The target is the RsbT co-antagonist protein RsbRD N-terminal domain-containing protein, from bacteria.

Target sequence: MSDSSGGATSGQHSAREQIKARSNTIEEAYEFFLAYASQGLPSDVNTSHPIRDHLRRVDEALTGIGDFMMESARRLGVQNDAPYRAFLDVLDRDARDAQAALRLVLAQPAIGSQMIDNLNASIHLRALLTDLFLIDEILTISGE

Starting binder: SEEERERIKEEIRALRRERRQVMFQVFRLIDIFFEILAEIVDKYGDDDDAIEEYQEVKREAYKEMVERFRDVNREMEALEEELRR

Co-folded model of the target and the binder:
């Protein structure tokens, strides 16, 4: 029964709301990824700071998401649901794979539109997004 | 009122599903454009004019999806702000 954060008692929202907040951050960022890909910016562009901010925000939201989701499962009373726990392991692996792709892009000295277009098409990013769609749908139904 | 708050929450849920549908449409467009590119390369090889025209059409299709995406995000933000009041 460890405390997951120093502010958990006063600022704690429902576990469902916290899960939705992480998912929302990632889904909102996809709008900017798509917009950036559509701009046709060359590979040597020197104005990549805004896209880097969005990439970092997604990386942060994915960091430790498996542990975060397992803790949320305990709060929701589904920690002993074996299929649920097995899927959280899938989500964690897919998140790490997507992070590897994001971090490779972040390591480049310049980020053009084609690079983000390729990232958006990545199977690792799409797998992560569909994992989040599935878990969000399940939690919405069970919690109203 | 509490009834209005629950109605707003339901609208936000519907918008989240709509955003998800837009994202699935983007995934479908990505796959369609890969198929179109393969056909262009098969018929015309590495013709620079054909490839550039393909890229322009693809970018315009994505711009339309961005507008829908943006509309959904803006509407959700407005409803979430209303709930905080």
């Amino acid at each position: 029964m460890s405390d997951s954060s120093g502010g958990a008692t006063s600022g704690q929202h429902s576990a469902r709301e916290q899960i939705k907040a992480r998912s929302n951050t990632i889904e909102e960022a996809y709008e900017f990824f798509l917009a950036y890909a559509s701009q046709g910016l060359p590979s040597d562009v020197n104005t990549s700071h805004p896209i880097r901010d969005h990439l970092r925000r997604v990386d942060e939201a994915l960091t430790g998401i498996g542990d975060f989701m397992m803790e949320s499962a305990r709060r929701l009373g589904v920690q002993n649901d074996a299929p649920y726990r097995a899927f959280l392991d899938v989500l964690d692996r897919d998140a790490r794979d997507a992070q590897a792709a994001l971090r490779l892009v972040l390591a480049q000295p310049a980020i053009g539109s084609q690079m983000i277009d390729n990232l958006n098409a990545s199977i690792h990013l799409r797998a992560l997004l569909t994992d989040l769609f599935l878990i969000d749908e399940i939690l919405t139904i069970s919690g109203e | 009122s509490e009834e209005e708050r629950e109605r707003i929450k339901e609208e936000i849920r519907a918008l989240r599903r709509e955003r998800r549908q837009v994202m699935f449409q983007v995934f479908r467009l990505i796959d369609i454009f890969f198929e179109i590119l393969a056909e262009i390369v098969d018929k015309y090889g590495d013709d620079d004019d054909a490839i550039e025209e393909y890229q322009e059409v693809k970018r315009e299709a994505y711009k339309e999806m961005v507008e829908r995406f943006r509309d959904v995000n803006r509407e959700m933000e407005a409803l979430e702000e209303e709930l905080r009041r």

Every structure and outcome here is a computational prediction, judged at the interface rather than measured.

In the binder's first helix, F24 packs on target T130 and F133, D31 pairs with target R126, and F34 rests on target A121. In its second, R70 pairs with target E31. Are F24V, D31L, F34Y and R70E together a predicted gain, loss or wash? A loss, so the starting design remains the parent. Both salt bridges vanish, valine no longer reaches T130, and E70 faces a like charge, any of which could contribute.

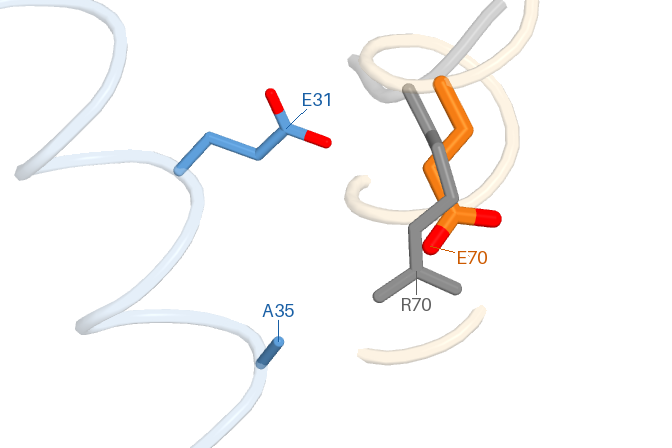
Binder mutation R70E near target E31 and A35, with the old side chain gray, the new one orange and target residues blue. Throughout, dashed lines are the polar contacts of just the one model drawn; some don't hold up in repeat predictions, and the text doesn't count them.

Binder R19, in the first helix, engages target N24 and E27, while second-helix K58, R59 and N73 meet target D117, S38 and E31, respectively. Is the binder improved by R19V, K58T, R59K and N73H? It appears not; predicted binding worsens sharply. No reliable placement emerges, perhaps because valine and threonine cannot replace the salt bridges.

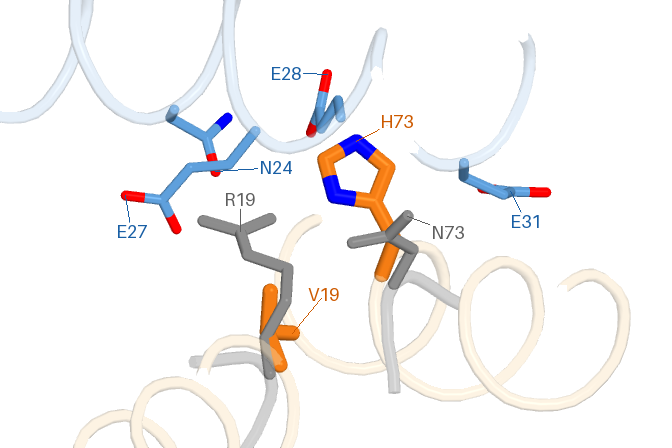
R19V and N73H laid onto the parent's pose, near target N24, E27 and E31.

Early in the first helix, R13 touches target T140 and R16 reaches target K20 and D136; second-helix Y62 packs on target L34. Would binding be better or worse after R13L, R16H and Y62G? Worse, the model suggests. H16 moves to target N24, giving up the salt bridge, and glycine may destabilize its helix.

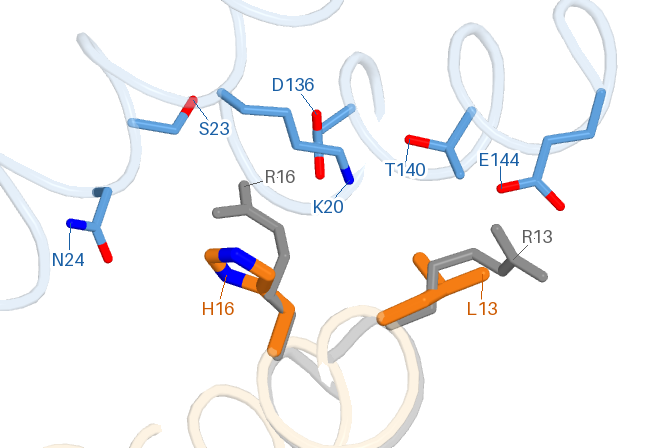
R16H and R13L near target K20, N24, D136 and T140.

The next round mutates R16 and N73 again, along with F27, which packs on target Y30, R126 and L129, and V66, which packs on target L34 and A35. Do R16K, F27N, V66F and N73D make a gain, loss or wash? A large predicted loss, with no trustworthy pose. Asparagine plausibly strips away hydrophobic packing, and aspartate may repel target E31.

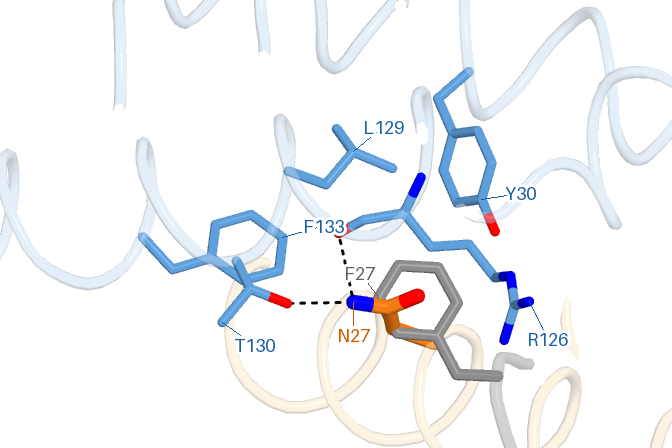
F27N near target Y30, R126 and L129.

Binder R20 lies on target F133 and pairs with D136 and E137, while binder M23 nestles among target E27, Y30, L129 and F133. Do R20Q, M23R, F24I and K58F improve the design? Apparently not; predicted binding is far worse. The binder cannot be placed confidently, and forcing a charge into methionine's largely hydrophobic niche is one suspect.

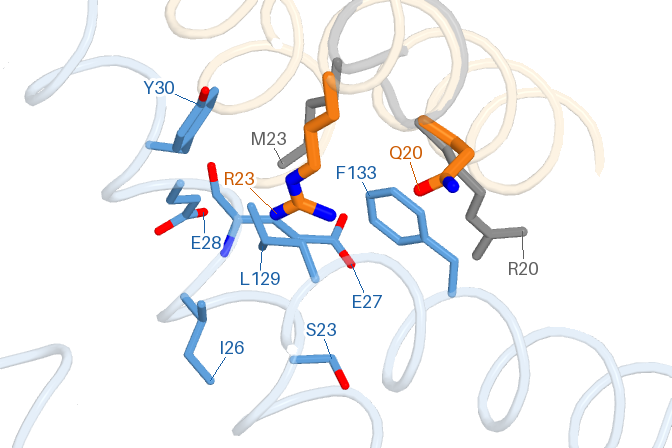
M23R and R20Q laid onto the parent's pose, near target E27, Y30, L129 and F133.

Binder R16, R19 and R20 all pair with target acids, and F34 covers target A121. Would binding be better or worse after R16N, R19K, R20F and F34I? Much worse, by prediction. The pose shifts: K19 finds target E27 and D136 but sits near target K20, and binder F27 leaves target Y30. The arginines may have helped hold the helix in register.

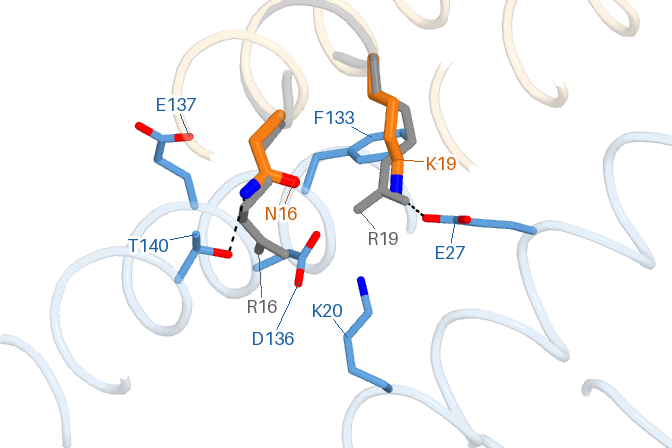
R19K and R16N near target K20, E27, D136 and T140, with the old binder laid onto the new pose.

Binder I30 shares target A121 with F34, K63 touches target S38, and R19 pairs with target E27. Is the set R19L, I30M, F34L and K63R a gain, loss or wash? A predicted loss. M30 adds target N120 and R63 hydrogen-bonds to the S38 backbone, but L19 hardly reaches E27 and L34 of the binder loses steady contact, which probably costs more.

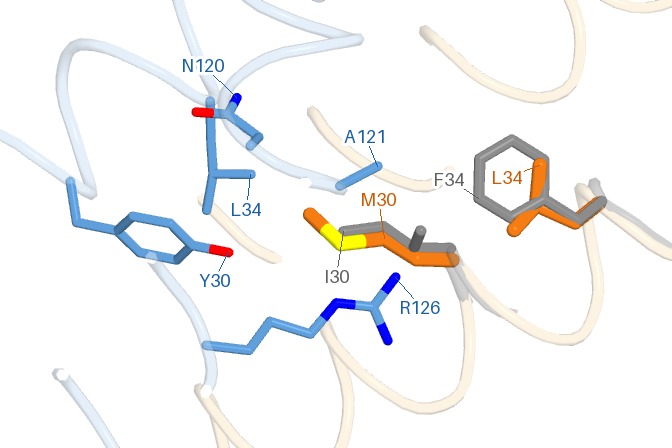
I30M and F34L near target N120 and A121.

Binder V26 packs on target Y30 and L34, R59 on target S38, and R16 pairs with target D136; second-helix E77 sits near like-charged target E28. Is the binder improved by R16E, V26L, R59M and E77A? It appears not; computed binding falls steeply. E16 pairs with target K20 but confronts D136, and L26 loses Y30. Removing the repulsion at 77 seems insufficient compensation.

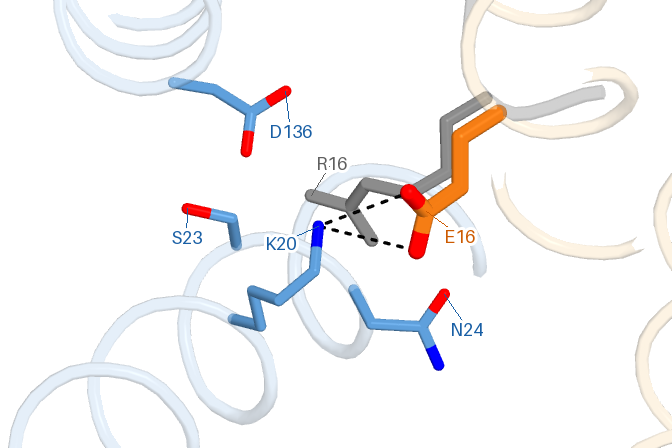
R16E near target K20 and D136.

Binder R13, R20 and I30 touch target T140, the acids beside F133, and A121, respectively. Would the binder bind better or worse after R13I, R20Q and I30Y? Worse, in the prediction. The new tyrosine packs broadly and hydrogen-bonds to target D117 and N120, while Q20 trades salt bridges for a hydrogen bond. Binder Y62 leaves target L34, so the added bulk may displace existing packing.

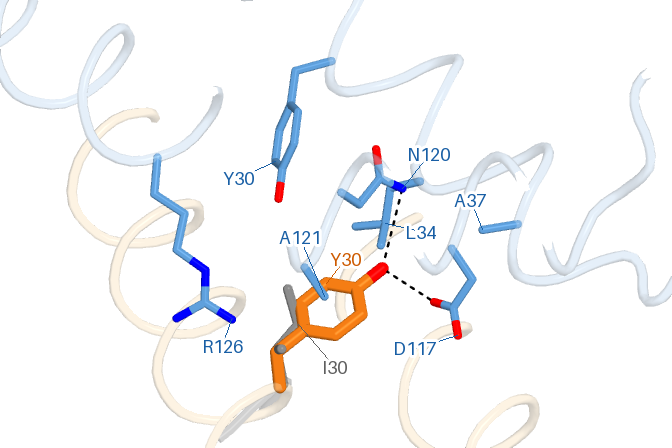
I30Y near target L34, D117, N120 and A121.

Binder R20 pairs with target D136 and E137, F27 covers target Y30 and L129, and E77 neighbors target E28. Are R20L, F27E and E77K a gain, loss or wash? A heavy predicted loss. L20 keeps only F133, E27 of the binder keeps only target R126, and K77 forms no salt bridge. Glutamate likely suits the ring's hydrophobic seat poorly.

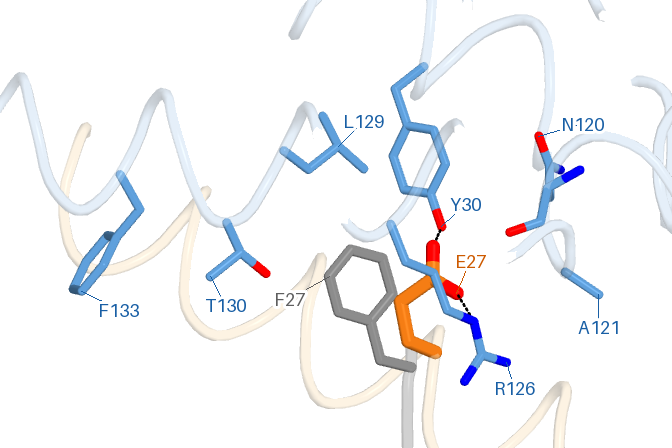
F27E near target Y30, R126 and L129.

Binder F27, I30 and Y62 pack on the target's Y30, A121 and L34, with R13 farther off at T140. Do R13K, F27Y, I30E and Y62L improve matters? It seems not; predicted binding worsens. Y27 gains a backbone hydrogen bond with target R126 but loses Y30, and E30 approaches target D117, probably unfavorably.

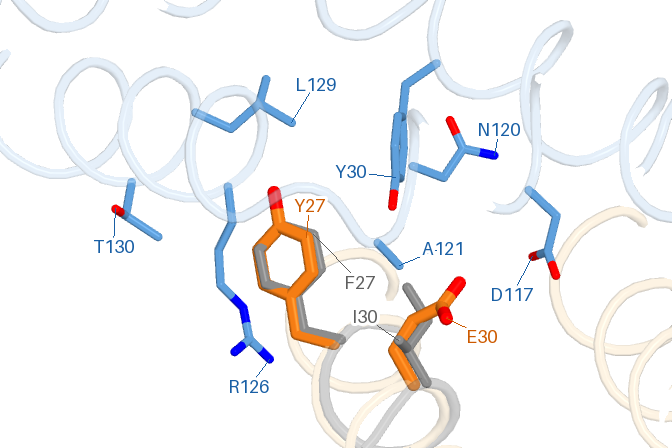
F27Y and I30E near target Y30, D117 and R126.

Binder D31 and K58 pair with target R126 and D117, Y62 touches target L34, and second-helix F69 packs on target Y30 and E31. Would binding be better or worse after D31S, K58E, Y62R and F69M? Worse, as modelled. R62 takes over D117, but nothing replaces the bridge to R126, and packing on Y30 thins; either may matter.

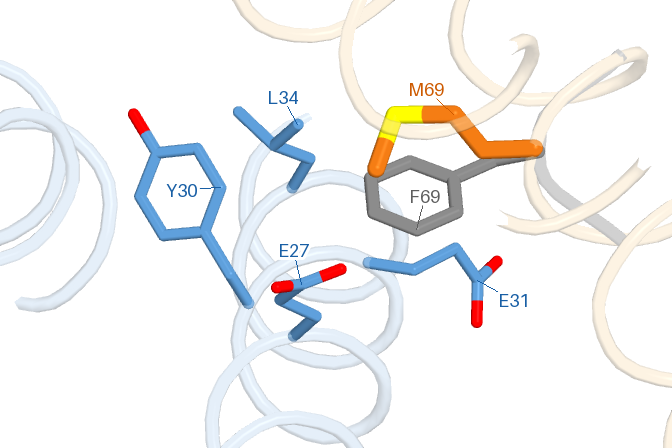
F69M near target Y30, E31 and L34.

Binder F27 and F34 cover target Y30 and A121, while R70 and E77 face target E31 and E28. Do F27Y, F34Q, R70A and E77L amount to a gain, loss or wash? A large predicted loss. Tyrosine again misses Y30, and the other replacements merely graze their partners, suggesting too little remains to grip the target.

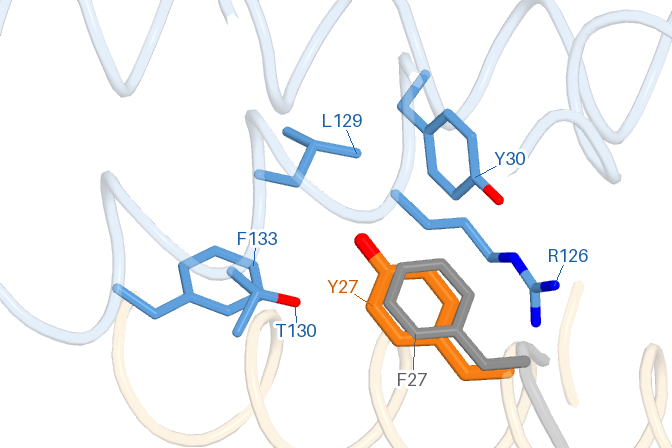
F27Y near target Y30, R126 and L129.

Along the first helix, R13 touches target T140, R19 and R20 pair with target acids, and F27 meets target Y30. Is the binder improved by R13F, R19N, R20Q and F27Y? Apparently not; predicted binding drops sharply. F13 and N19 make no lasting contact, and Y27 still misses Y30. Shedding several arginines may weaken attraction to this acidic surface.

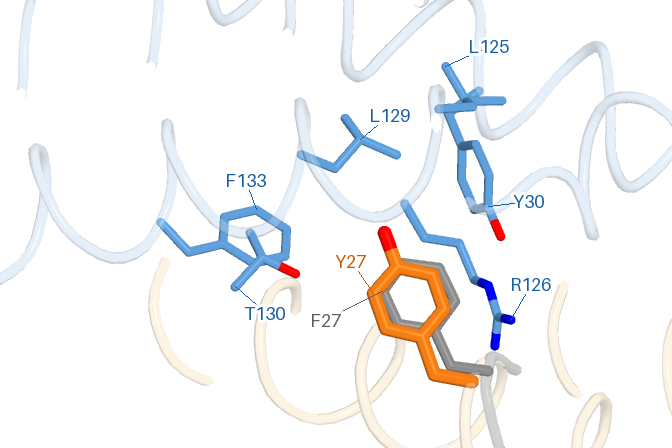
F27Y near target Y30, R126, L129 and F133.

Binder R20 and F24 both lie on target F133, while F69 and N73 meet target E31. Would binding be better or worse after R20H, F24L, F69L and N73T? Better, the prediction says, and this becomes the parent. H20 keeps F133 and hydrogen-bonds to target E27, the leucines retain F133 and E31, and T73 preserves the hydrogen bond. Binder R17 picks up target E137, perhaps covering for R20, though no single mutation can be credited.

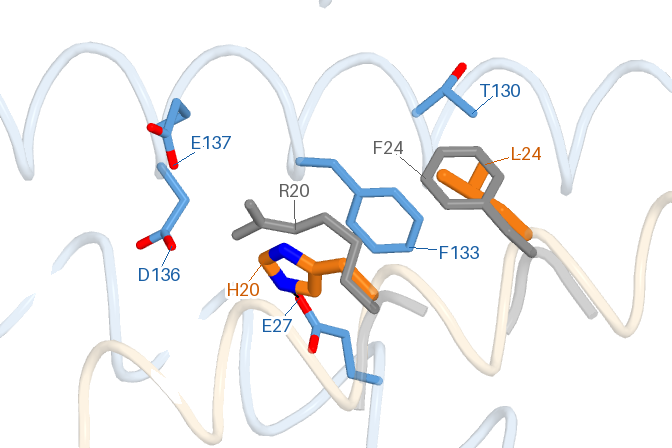
R20H and F24L near target E27, F133 and D136.

In this parent, first-helix R17 pairs with target E137, Y62 only brushes target S38 and D117, and E77 remains near target E28. Are R17H, Y62D and E77H a gain, loss or wash? A predicted gain, and all are carried forward. H77 replaces repulsion with a hydrogen bond to E28, a plausible benefit. The contacts otherwise explain little: D62 sits near like-charged D117, and binder positions 17 and 70 lose salt bridges.

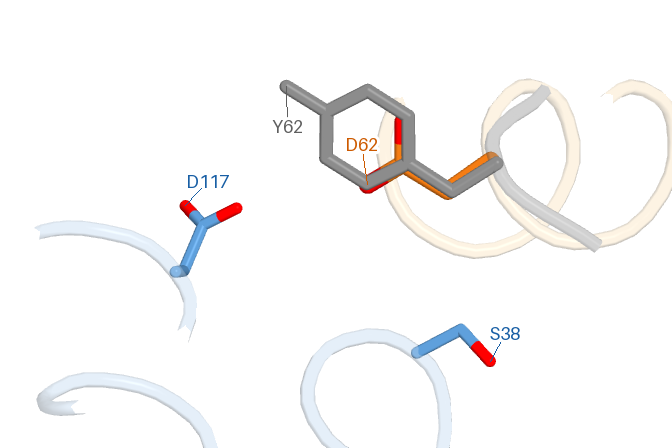
Y62D near target S38 and D117.

Binder L24 now touches target F133, F27 spans target Y30, R126, L129 and T130, and L69 rests on target E31. Do L24F, F27I and L69R improve the binder? It appears not; predicted binding is far worse. R69 pairs with target E27 and E31, but binder R19 loses its salt bridges and I27 loses Y30. The arginines may compete for the same acid.

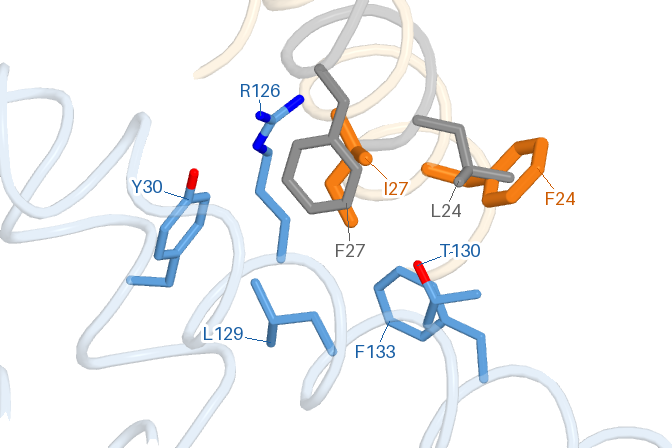
F27I and L24F near target Y30, L129 and F133.

Binder E10, in the first helix, has no stable partner; R19 engages target N24, E27 and E28, L24 touches target F133, and R59 target S38. Would binding be better or worse after E10Q, R19E, L24M and R59K? Much worse, by prediction, with no dependable pose. Reversing a charge beside target acids is the likeliest cause.

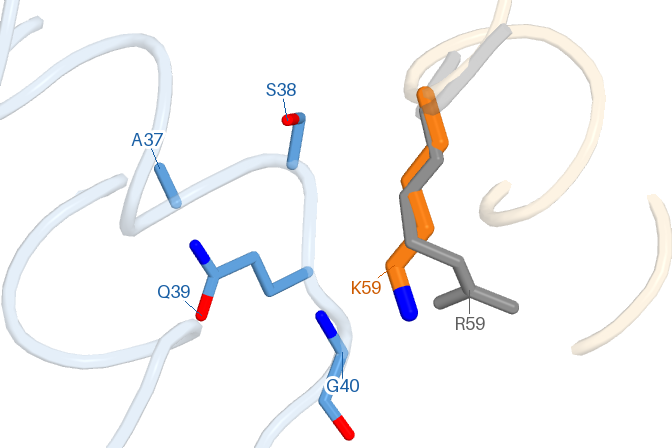
R59K laid onto the parent's pose, near target S38.

Binder R13 and H17 only skim target T140 and E137, while I30 packs on target A121 and R126. Are R13E, H17R and I30H a gain, loss or wash? A predicted wash, so the parent stays. E13 pairs with target K20 but nears D136, R17 regains E137, and H30 packs loosely. These effects may cancel.

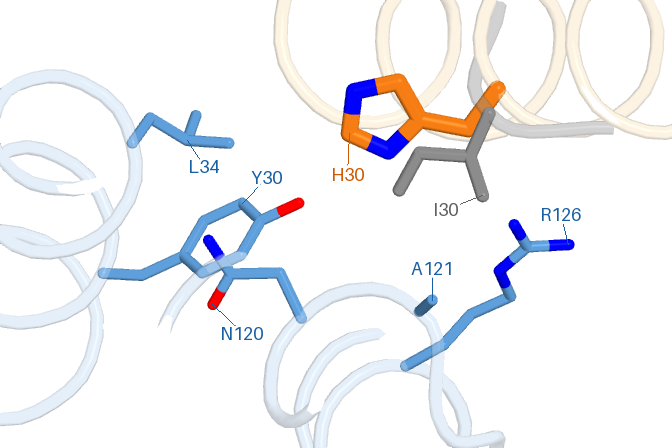
I30H near target Y30, L34, A121 and R126.

The best design overall carries R17H, R20H, F24L, Y62D, F69L, N73T and E77H. It is predicted to bind better than the start, with a confidently modelled interface.

Final binder: SEEERERIKEEIRALRHERHQVMLQVFRLIDIFFEILAEIVDKYGDDDDAIEEYQEVKREADKEMVERLRDVTREMHALEEELRR

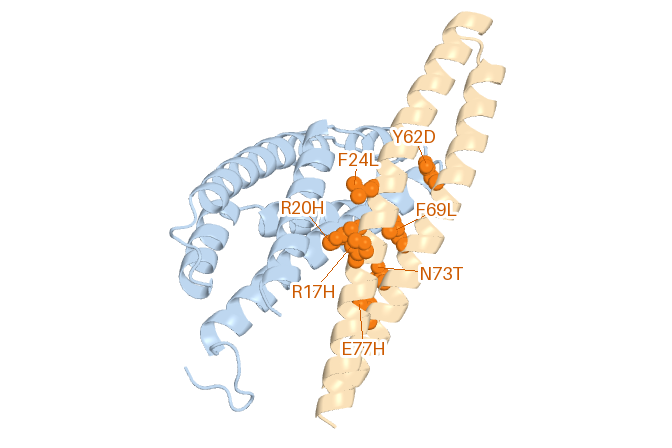
The final complex, with the target pale blue, the binder pale orange and side chains that differ from the start as orange spheres.

Because mutations came in groups, what this target wants is inferred position by position. The predictions favor a hydrophobic first-helix face: M23 and F27 against target Y30 and its neighbors, L24 on target F133, V26 on target L34, and I30 and F34 on target A121, backed by second-helix V66. Around it, they favor binder R16 and R19 facing target D136 and E27, D31 facing target R126, and K58 facing target D117. Histidine at binder 20 and 77 and threonine at 73 offer hydrogen bonds to target E27, E28 and E31, with leucine at 69 packing alongside.

The predictions disfavor designs that replace F27 or F34, even with tyrosine, put a charge at 23, or give up the arginines at 16 and 19. They also warn against adding a salt bridge or bulky side chain that displaces an existing contact.